The surface this nanobody covered was a stretch of helix rich in acidic side chains, with small hydrophobic patches between them, together with the loop that followed and a pair of basic residues on another helical segment. It belonged to a DUF465 domain-containing protein from Rhodobacterales. All the structures and outcomes here were computer predictions, with binding judged from a modelled interface and never measured.

The target sequence was: MKHSVLDRVASISARVAALNRRKADLEEEIAAEELRPAPDGLRLRQLKARKLRIRDQLARYDGVLRTLKPLAGHAAARRGGLA

The starting nanobody was: QVQLVESGGGLVQAGASLRLSCAASGSSLLDRILAVGWYRQAPGKQRELVAAIPYRSGKTNYADSVKGRFTISRDRAKNMVYLQMNSLKPEDTAVYYCNFVFLVGDGTLHSWGQGTQVTVSS

Predicted structure:
């Protein structure tokens, strides 16, 4: 059970890193579209909506990590014989 | 405040080459560059995008009129962007501007240089 909490923190942290990379890619795509003389308004709205959804997902994972990280810390401390 | 300085313009004969530079300095925003574009505006014409480079990916884009002749590149360590212009034609005569796009919060900020003149005589 305690081992599974550590695994879950690692899994969620990896997903957060992937989402941040995708967010950065979208930020560049939005900038590249804005450079065009006649930016495609529909494409911009779709890119910005995808960015907002990623931001919402990151906020939810942040909440989960705030709950799980103290439990993972207690599990690691018990394994080392300290608390 | 970000400062942009274009350089490298001049008067040349058709068929010659020039290399334009755009240096960005003076702000904490230099860690937040998303993309850079080179634009040009000839007298009596609308400003047009010539070349663009997304700063992280480096996946360049060019106007059809300059493909194969112009190359955009960047030096991320120096915050410099270049436009190598080969096989210049009188039709390339224009004021050339760089535009840096920065990430500010969840949005973008565009900063423009004052421009550098390129004149190509026949």
């Amino acid at each position: 059970m305690k081992h599974s909490v550590l695994d879950r923190v690692a899994s969620i942290s990896a997903r957060v890193a992937a989402l941040n990379r995708r967010k950065a890619d979208l930020e560049e795509e939005i900038a590249a579209e804005e450079l065009r003389p006649a930016p495609d308004g529909l494409r911009l709205r779709q890119l910005k909506a995808r960015k907002l959804r990623i931001r919402d997902q990151l906020a939810r994972y942040d909440g989960v990590l705030r709950t799980l990280k103290p439990l993972a810390g207690h599990a690691a401390a018990r394994r080392g014989g300290l608390a | 405040q970000v400062q942009l300085v274009e350089s490298g313009g001049g008067l040349v004969q058709a068929g010659a080459s020039l290399r334009l530079s755009c240096a960005a300095s003076g702000s904490s925003l230099l860690d937040r560059i998303l993309a850079v574009g080179w634009y040009r505006q000839a007298p009596g014409k609308q400003r047009e995008l010539v070349a663009a480079i997304p700063y992280r990916s480096g996946k360049t884009n060019y106007a059809d009129s300059v493909k194969g002749r112009f190359t955009i590149s960047r030096d991320r360590a120096k915050n410099m962007v270049y436009l190598q212009m080969n096989s210049l034609k009188p039709e390339d005569t224009a004021v050339y501007y760089c535009n840096f796009v920065f990430l500010v919060g969840d949005g973008t900020l565009h900063s423009w240089g004052q421009g550098t003149q390129v004149t190509v005589s026949s």

Residues were numbered sequentially along each chain, without an antibody numbering scheme. A script chose the substitutions, always in the binder, and each candidate was compared with the parent, the best design up to that point.

We begin with L103K in CDR3, where the leucine had rested against target E27. The candidate was a poorer predicted binder. The lysine formed a salt bridge with E27, but it also came near the like charge of target K23, and binder T108 lost its hydrogen bond to target E34. Those costs probably outweighed the new ion pair.

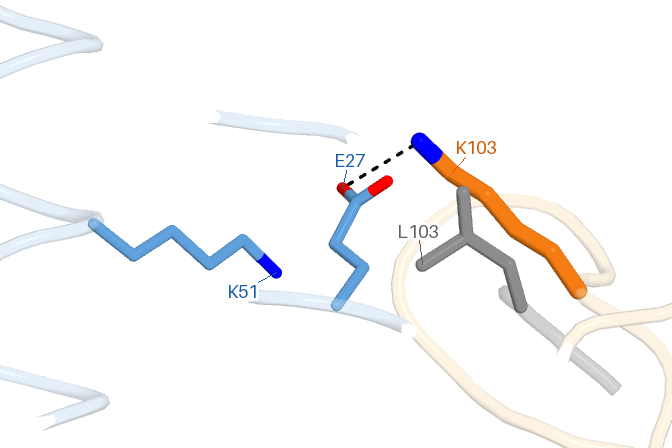
L103K is shown with target E27 and K51, with the old side chain gray, the new one orange and target residues blue. Only one of the repeated predictions is pictured each time, with dashes for its possible hydrogen bonds; the discussion ignores those that don't recur across predictions.

The next candidate combined L34V, R56Y and H110Q. In CDR1, L34 had lain against target E27 and A31. In CDR2, R56 had paired with target D25 and made a backbone hydrogen bond to E28, while H110 in CDR3 had hydrogen-bonded to target E34. Predicted binding was much weaker, and no reliable pose emerged. With all three loops altered, no single substitution could be blamed.

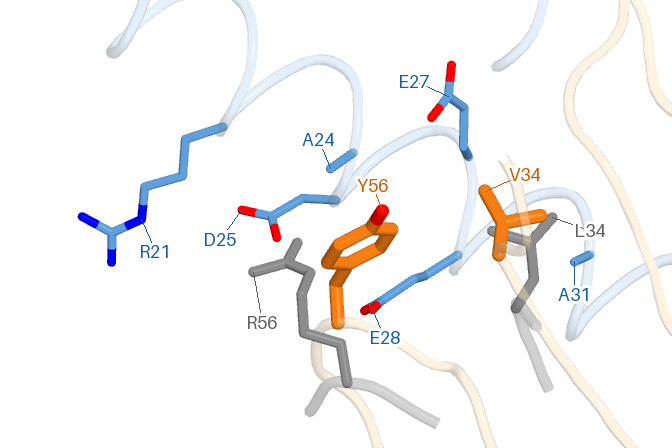
R56Y and L34V are shown with target R21, A24, D25, E27, E28 and A31.

S57R replaced a CDR2 serine that had hydrogen-bonded to target E28 through both backbone and side chain. It came out far behind in the prediction, with no dependable placement on the target. Arginine might seem a natural partner for glutamate, but this close arrangement probably needed a short side chain.

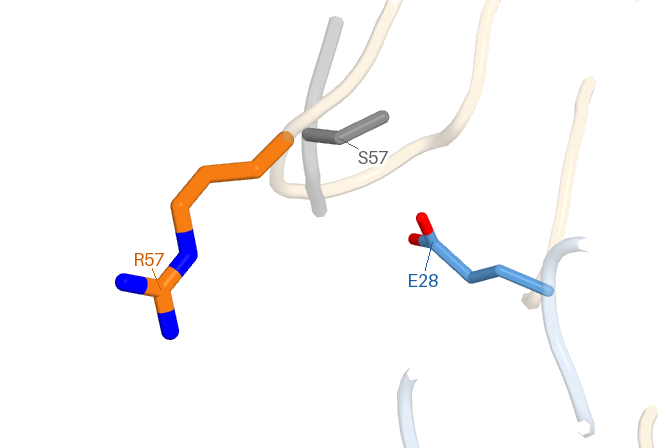
S57R is laid onto the parent's pose, beside target E28.

Then came A35Y, V101W and D106W. Binder A35 in CDR1 had only grazed target A31 and L35, while V101 in CDR3 had packed against both. D106, also in CDR3, had made a salt bridge with target R55 and a backbone hydrogen bond to K51. This was a much poorer predicted binder, and its pose was uncertain. Crowding by the aromatic rings and loss of the charge pair were both plausible causes.

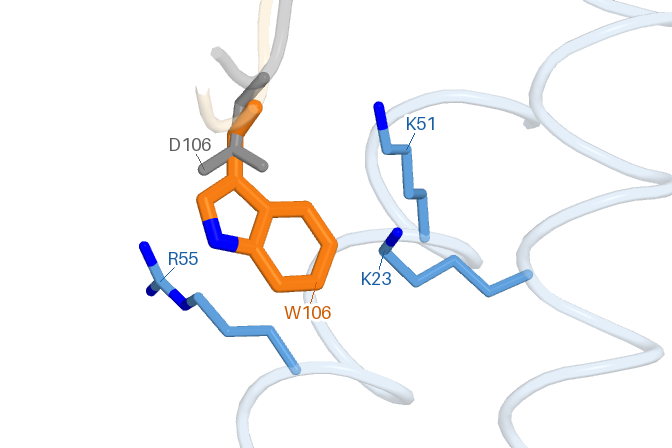
D106W is shown with target K23, K51 and R55.

R56H changed only the arginine that had engaged target D25 and E28. Predicted binding was weaker. Histidine kept the backbone bond to E28 and leaned against that residue, but the D25 salt bridge was gone, as were the hydrogen bonds from binder Y39 and T108 to target L35 and E34. A shorter, mostly neutral side chain apparently could not replace arginine's reach and charge.

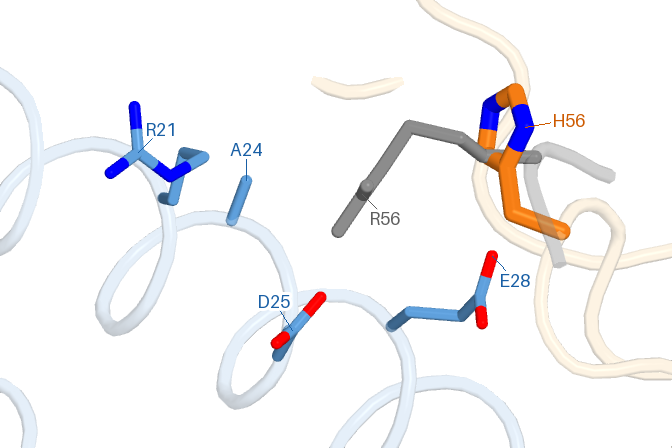
R56H is shown with target R21, A24, D25 and E28.

Another candidate joined A35L, R56Y and T108N. It altered the alanine beside target A31 and L35, the arginine paired with target D25, and a CDR3 threonine hydrogen-bonded to target E34. It fell far behind in the prediction and had no trustworthy pose. Losing the arginine may have contributed, although the effects could not be separated.

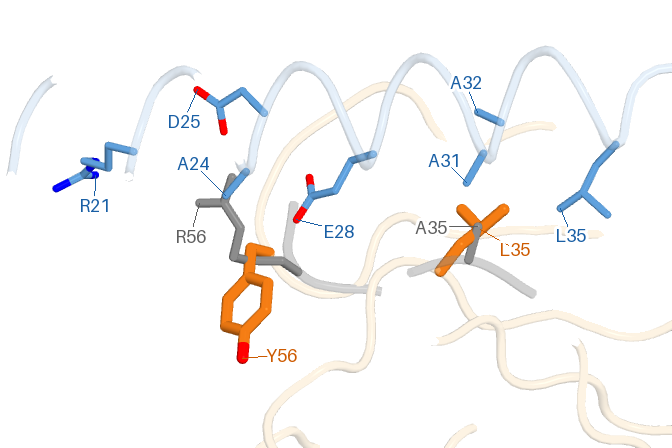
R56Y and A35L are shown with target R21, A24, D25, E28, A31, A32 and L35.

L34V, R56T and D106F together replaced the leucine over target E27 and A31 and the charged partners of target D25 and R55. Predicted binding was far weaker, and the model could not settle on a complex. Removing ion pairs from both ends of the site was one possible explanation.

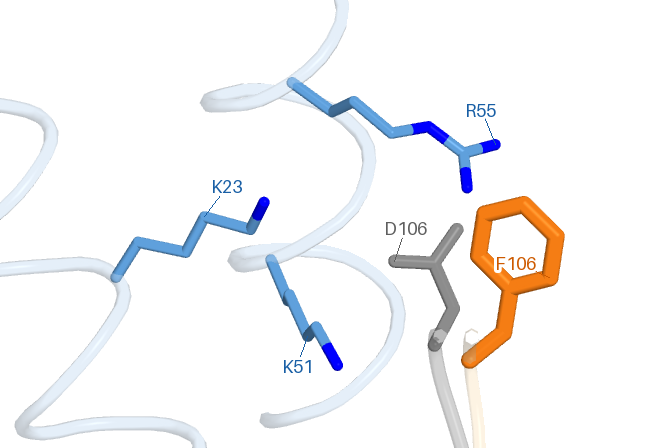
D106F is laid onto the parent's pose, with target K23, K51 and R55.

P54L changed a CDR2 proline that had sat against target E28. The candidate was a much better predicted binder and became the parent. Leucine kept the E28 contact and also reached target A32. It probably covered the alanine's methyl group and the nonpolar stem of the glutamate more fully, and removing proline may also have relaxed the loop.

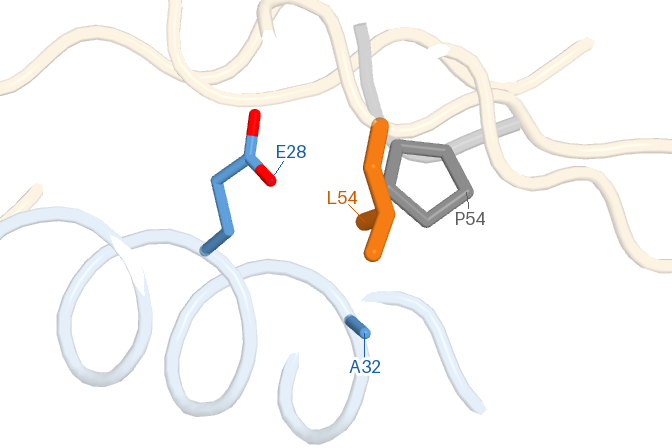
P54L is shown with target E28 and A32.

On that background came G37H in CDR1, A52M in CDR2 and V101I. The glycine and alanine had just brushed target L35, and the valine had packed on target A31 and L35. The candidate came out far behind in the prediction, without a convincing pose. Each substitution added volume around the same target leucine, so together they may have overfilled the space.

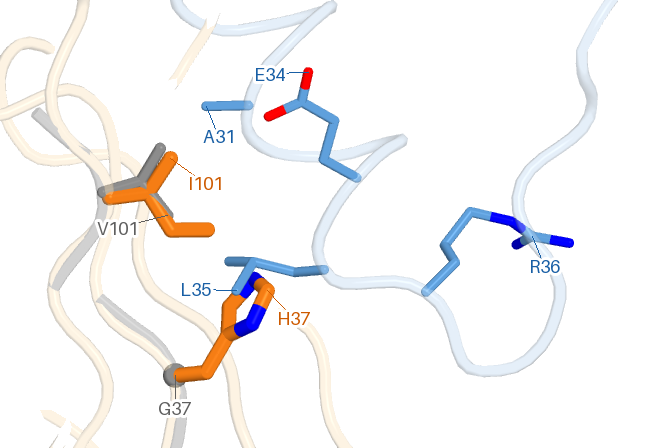
V101I and G37H are laid onto the parent's pose, with target A31, E34, L35 and R36.

R32P replaced a CDR1 arginine that had made no lasting contact with the target. Predicted binding was essentially unchanged, and the parent stayed. The proline made no steady contact either, which suggested a tolerant position outside the interface.

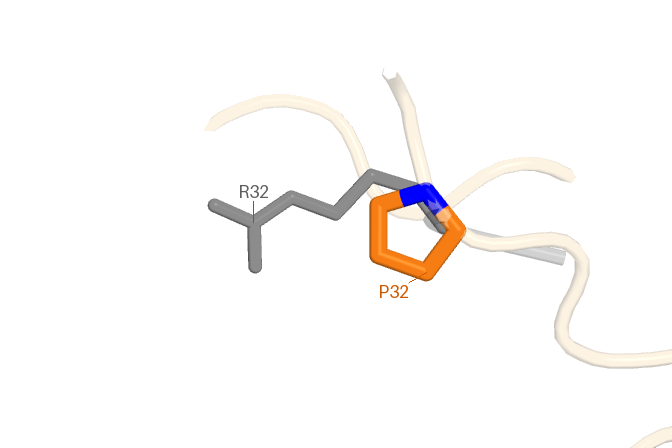
R32P is shown, with no target residue near enough to draw.

G37L, R56Y and D106G followed. Binder G37 had skimmed target L35, R56 in this parent had held target E28 through its backbone, and D106 had engaged target K51 and R55. The result was a far poorer predicted binder with no reliable pose. Added bulk, lost charge or a looser CDR3 could each have played a part.

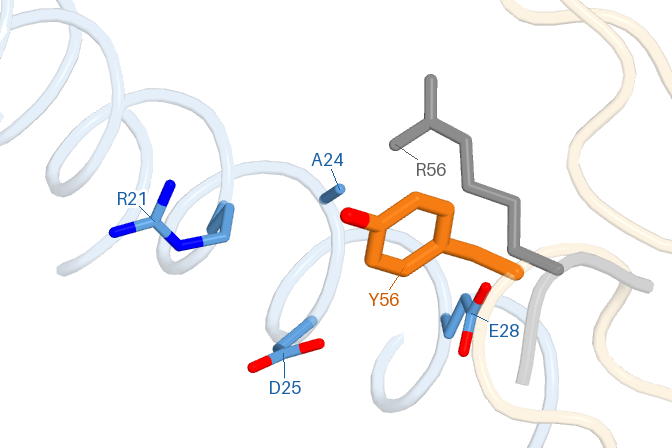
R56Y is shown with target R21, A24, D25 and E28.

L54V shortened the leucine that had spanned target E28 and A32. Predicted binding was much weaker, and the pose became uncertain. Hydrophobicity alone seemed insufficient here: valine has less reach and branches right beside the backbone, where it may have fitted the loop badly.

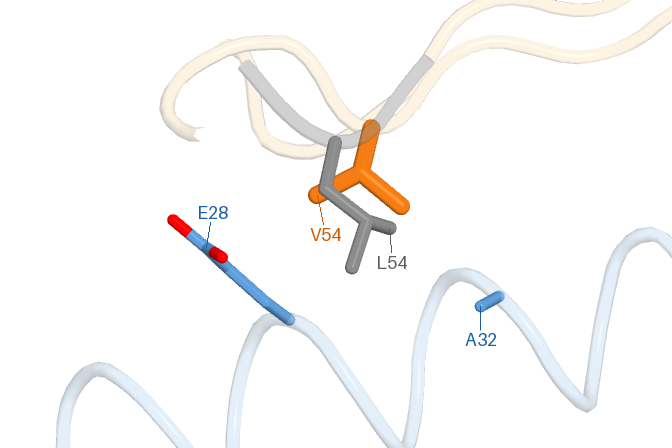
L54V is shown with target E28 and A32.

A35W, S57Y and H110Y put large aromatics in place of the alanine near target A31 and L35 and the hydrogen-bonding partners of target E28 and E34. The candidate finished far behind in the prediction, with no credible pose. The rings may have been too bulky for these close contacts, though none was tested alone.

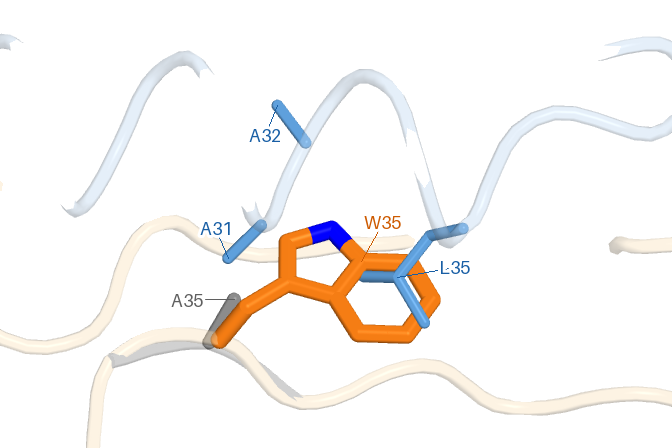
A35W is laid onto the parent's pose, with target A31, A32 and L35.

G107D added a charge at a CDR3 position that had no regular target contact. It came out about level in the prediction and was not kept. The aspartate found no partner, and neighboring binder D106 stopped packing against target R55, apparently at little cost.

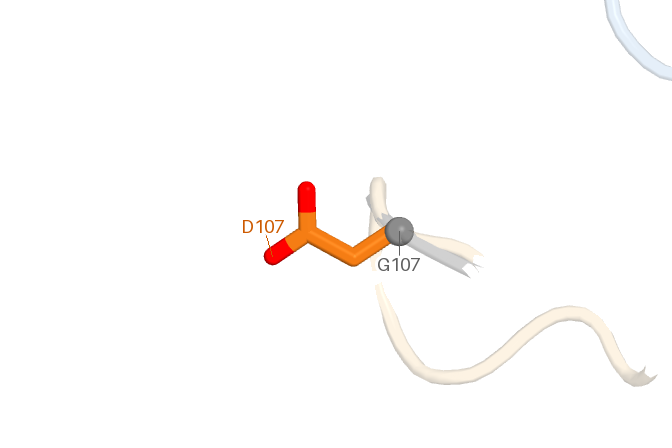
G107D is shown, with no target residue within drawing range.

D31G, R32P and A35G all lay in CDR1. Binder D31 and R32 had made no steady target contacts, while A35 had lightly touched target A31 and L35. This candidate was a better predicted binder and became the parent, carrying all three substitutions forward. Only G35 touched the target, faintly, at L35, so the contacts did not explain the gain. R32P alone had been neutral. A changed loop shape or one less negative charge near an acidic target might have helped.

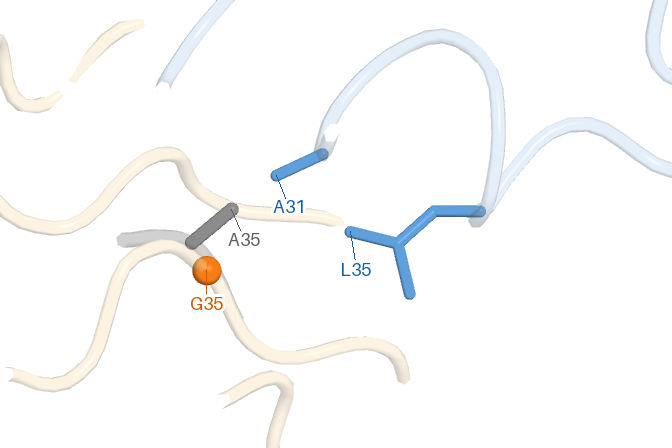
A35G is shown with target A31 and L35.

G31S then altered one of the new glycines, which had no steady target contact. Predicted binding stayed about the same, and the parent was retained. Serine also made no lasting contact, so glycine itself did not seem essential there.

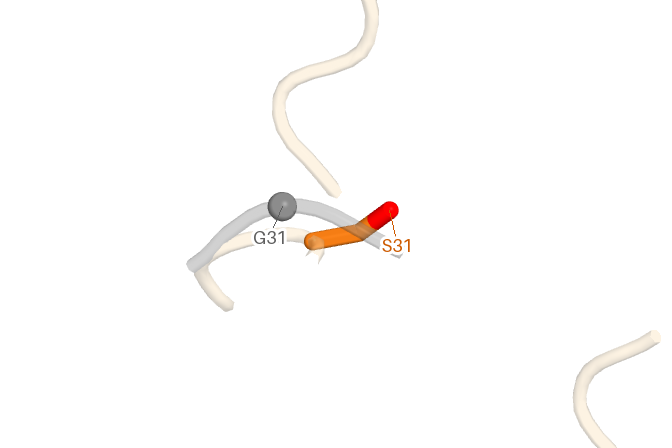
G31S is shown, with no target residue close enough to appear.

L54F, R56S and L103G replaced the leucine on target E28 and A32, the arginine engaging target A24, D25 and E28, and the leucine on target E27. Predicted binding was far weaker. Phenylalanine kept the leucine's contacts and added target A31, but serine merely grazed A24 and glycine lost E27. Binder L34 and L49 let go of target A31 and P37, and S57 lost its backbone bond to E28. New contacts from binder V101 and T108 to target E34 and K48 apparently could not compensate, and the phenylalanine's own effect remained unknown.

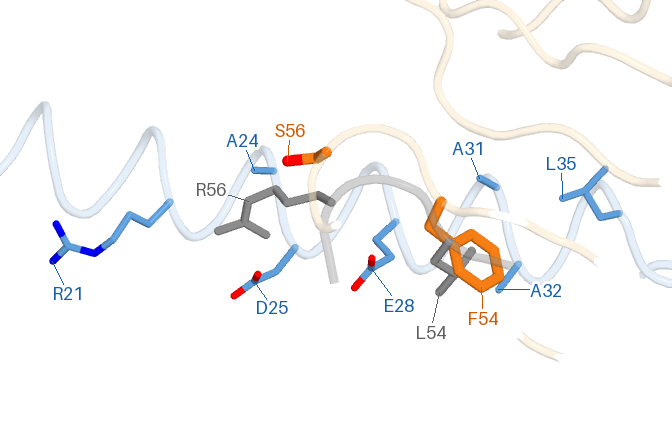
L54F and R56S are shown with target R21, A24, D25, E28, A31, A32 and L35.

G35F enlarged the binder glycine that had lightly touched target L35. The candidate came out behind in the prediction. The ring packed on target A31 and L35, and binder L34 and D106 gained contacts with target E28 and K23. However, framework Y39 lost both its packing and its hydrogen bond to target L35, and framework L49 left target P37. The ring probably pushed the framework away from the end of the helix.

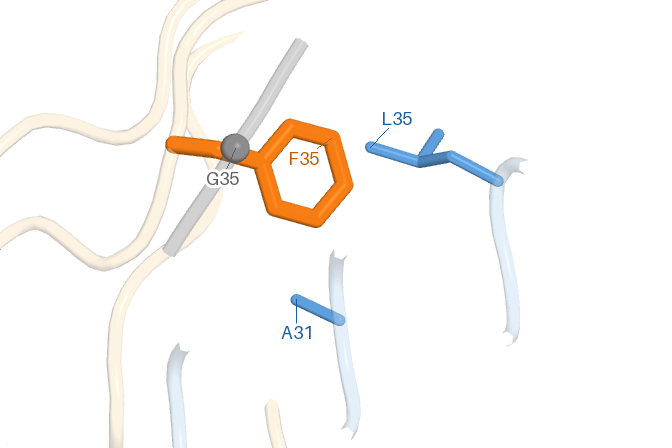
G35F is shown with target A31 and L35.

The best design overall therefore carried D31G, R32P, A35G and P54L. It was a far better predicted binder than the start, although confidence in its interface was only moderate.

Its sequence was: QVQLVESGGGLVQAGASLRLSCAASGSSLLGPILGVGWYRQAPGKQRELVAAILYRSGKTNYADSVKGRFTISRDRAKNMVYLQMNSLKPEDTAVYYCNFVFLVGDGTLHSWGQGTQVTVSS

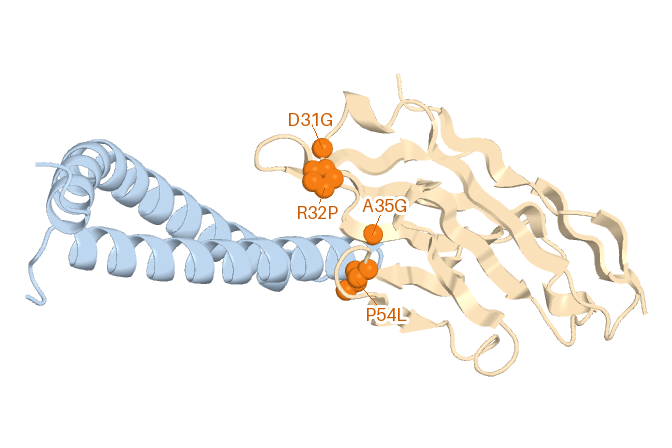
The final complex is shown with the target pale blue, the binder pale orange and the side chains that differ from the start as orange spheres.

So what did this target want? In CDR2, the predictions favored leucine at binder position 54 to cover target E28 and A32, arginine at 56 to reach D25, and a small serine at 57 to hydrogen-bond with E28. Over target E27 they preferred leucine at binder 103 to lysine. They also favored a small residue at binder 35, which seemed to leave framework Y39 and L49 in reach of target L35 and P37.

The rest of the modelled interface used hydrophobic binder L34 and V101 on target E27, A31 and L35, polar T108 and H110 on target E34, and acidic D106 on target R55. These were only changed in combinations, so their individual requirements were less certain. Binder positions 31, 32 and 107 tolerated the changes tried. The predictions argued against valine at binder 54, a long side chain at 57, positive charge near target K23, and bulk around target L35. They favored extra contact where it left the existing hydrogen bonds and packing in place.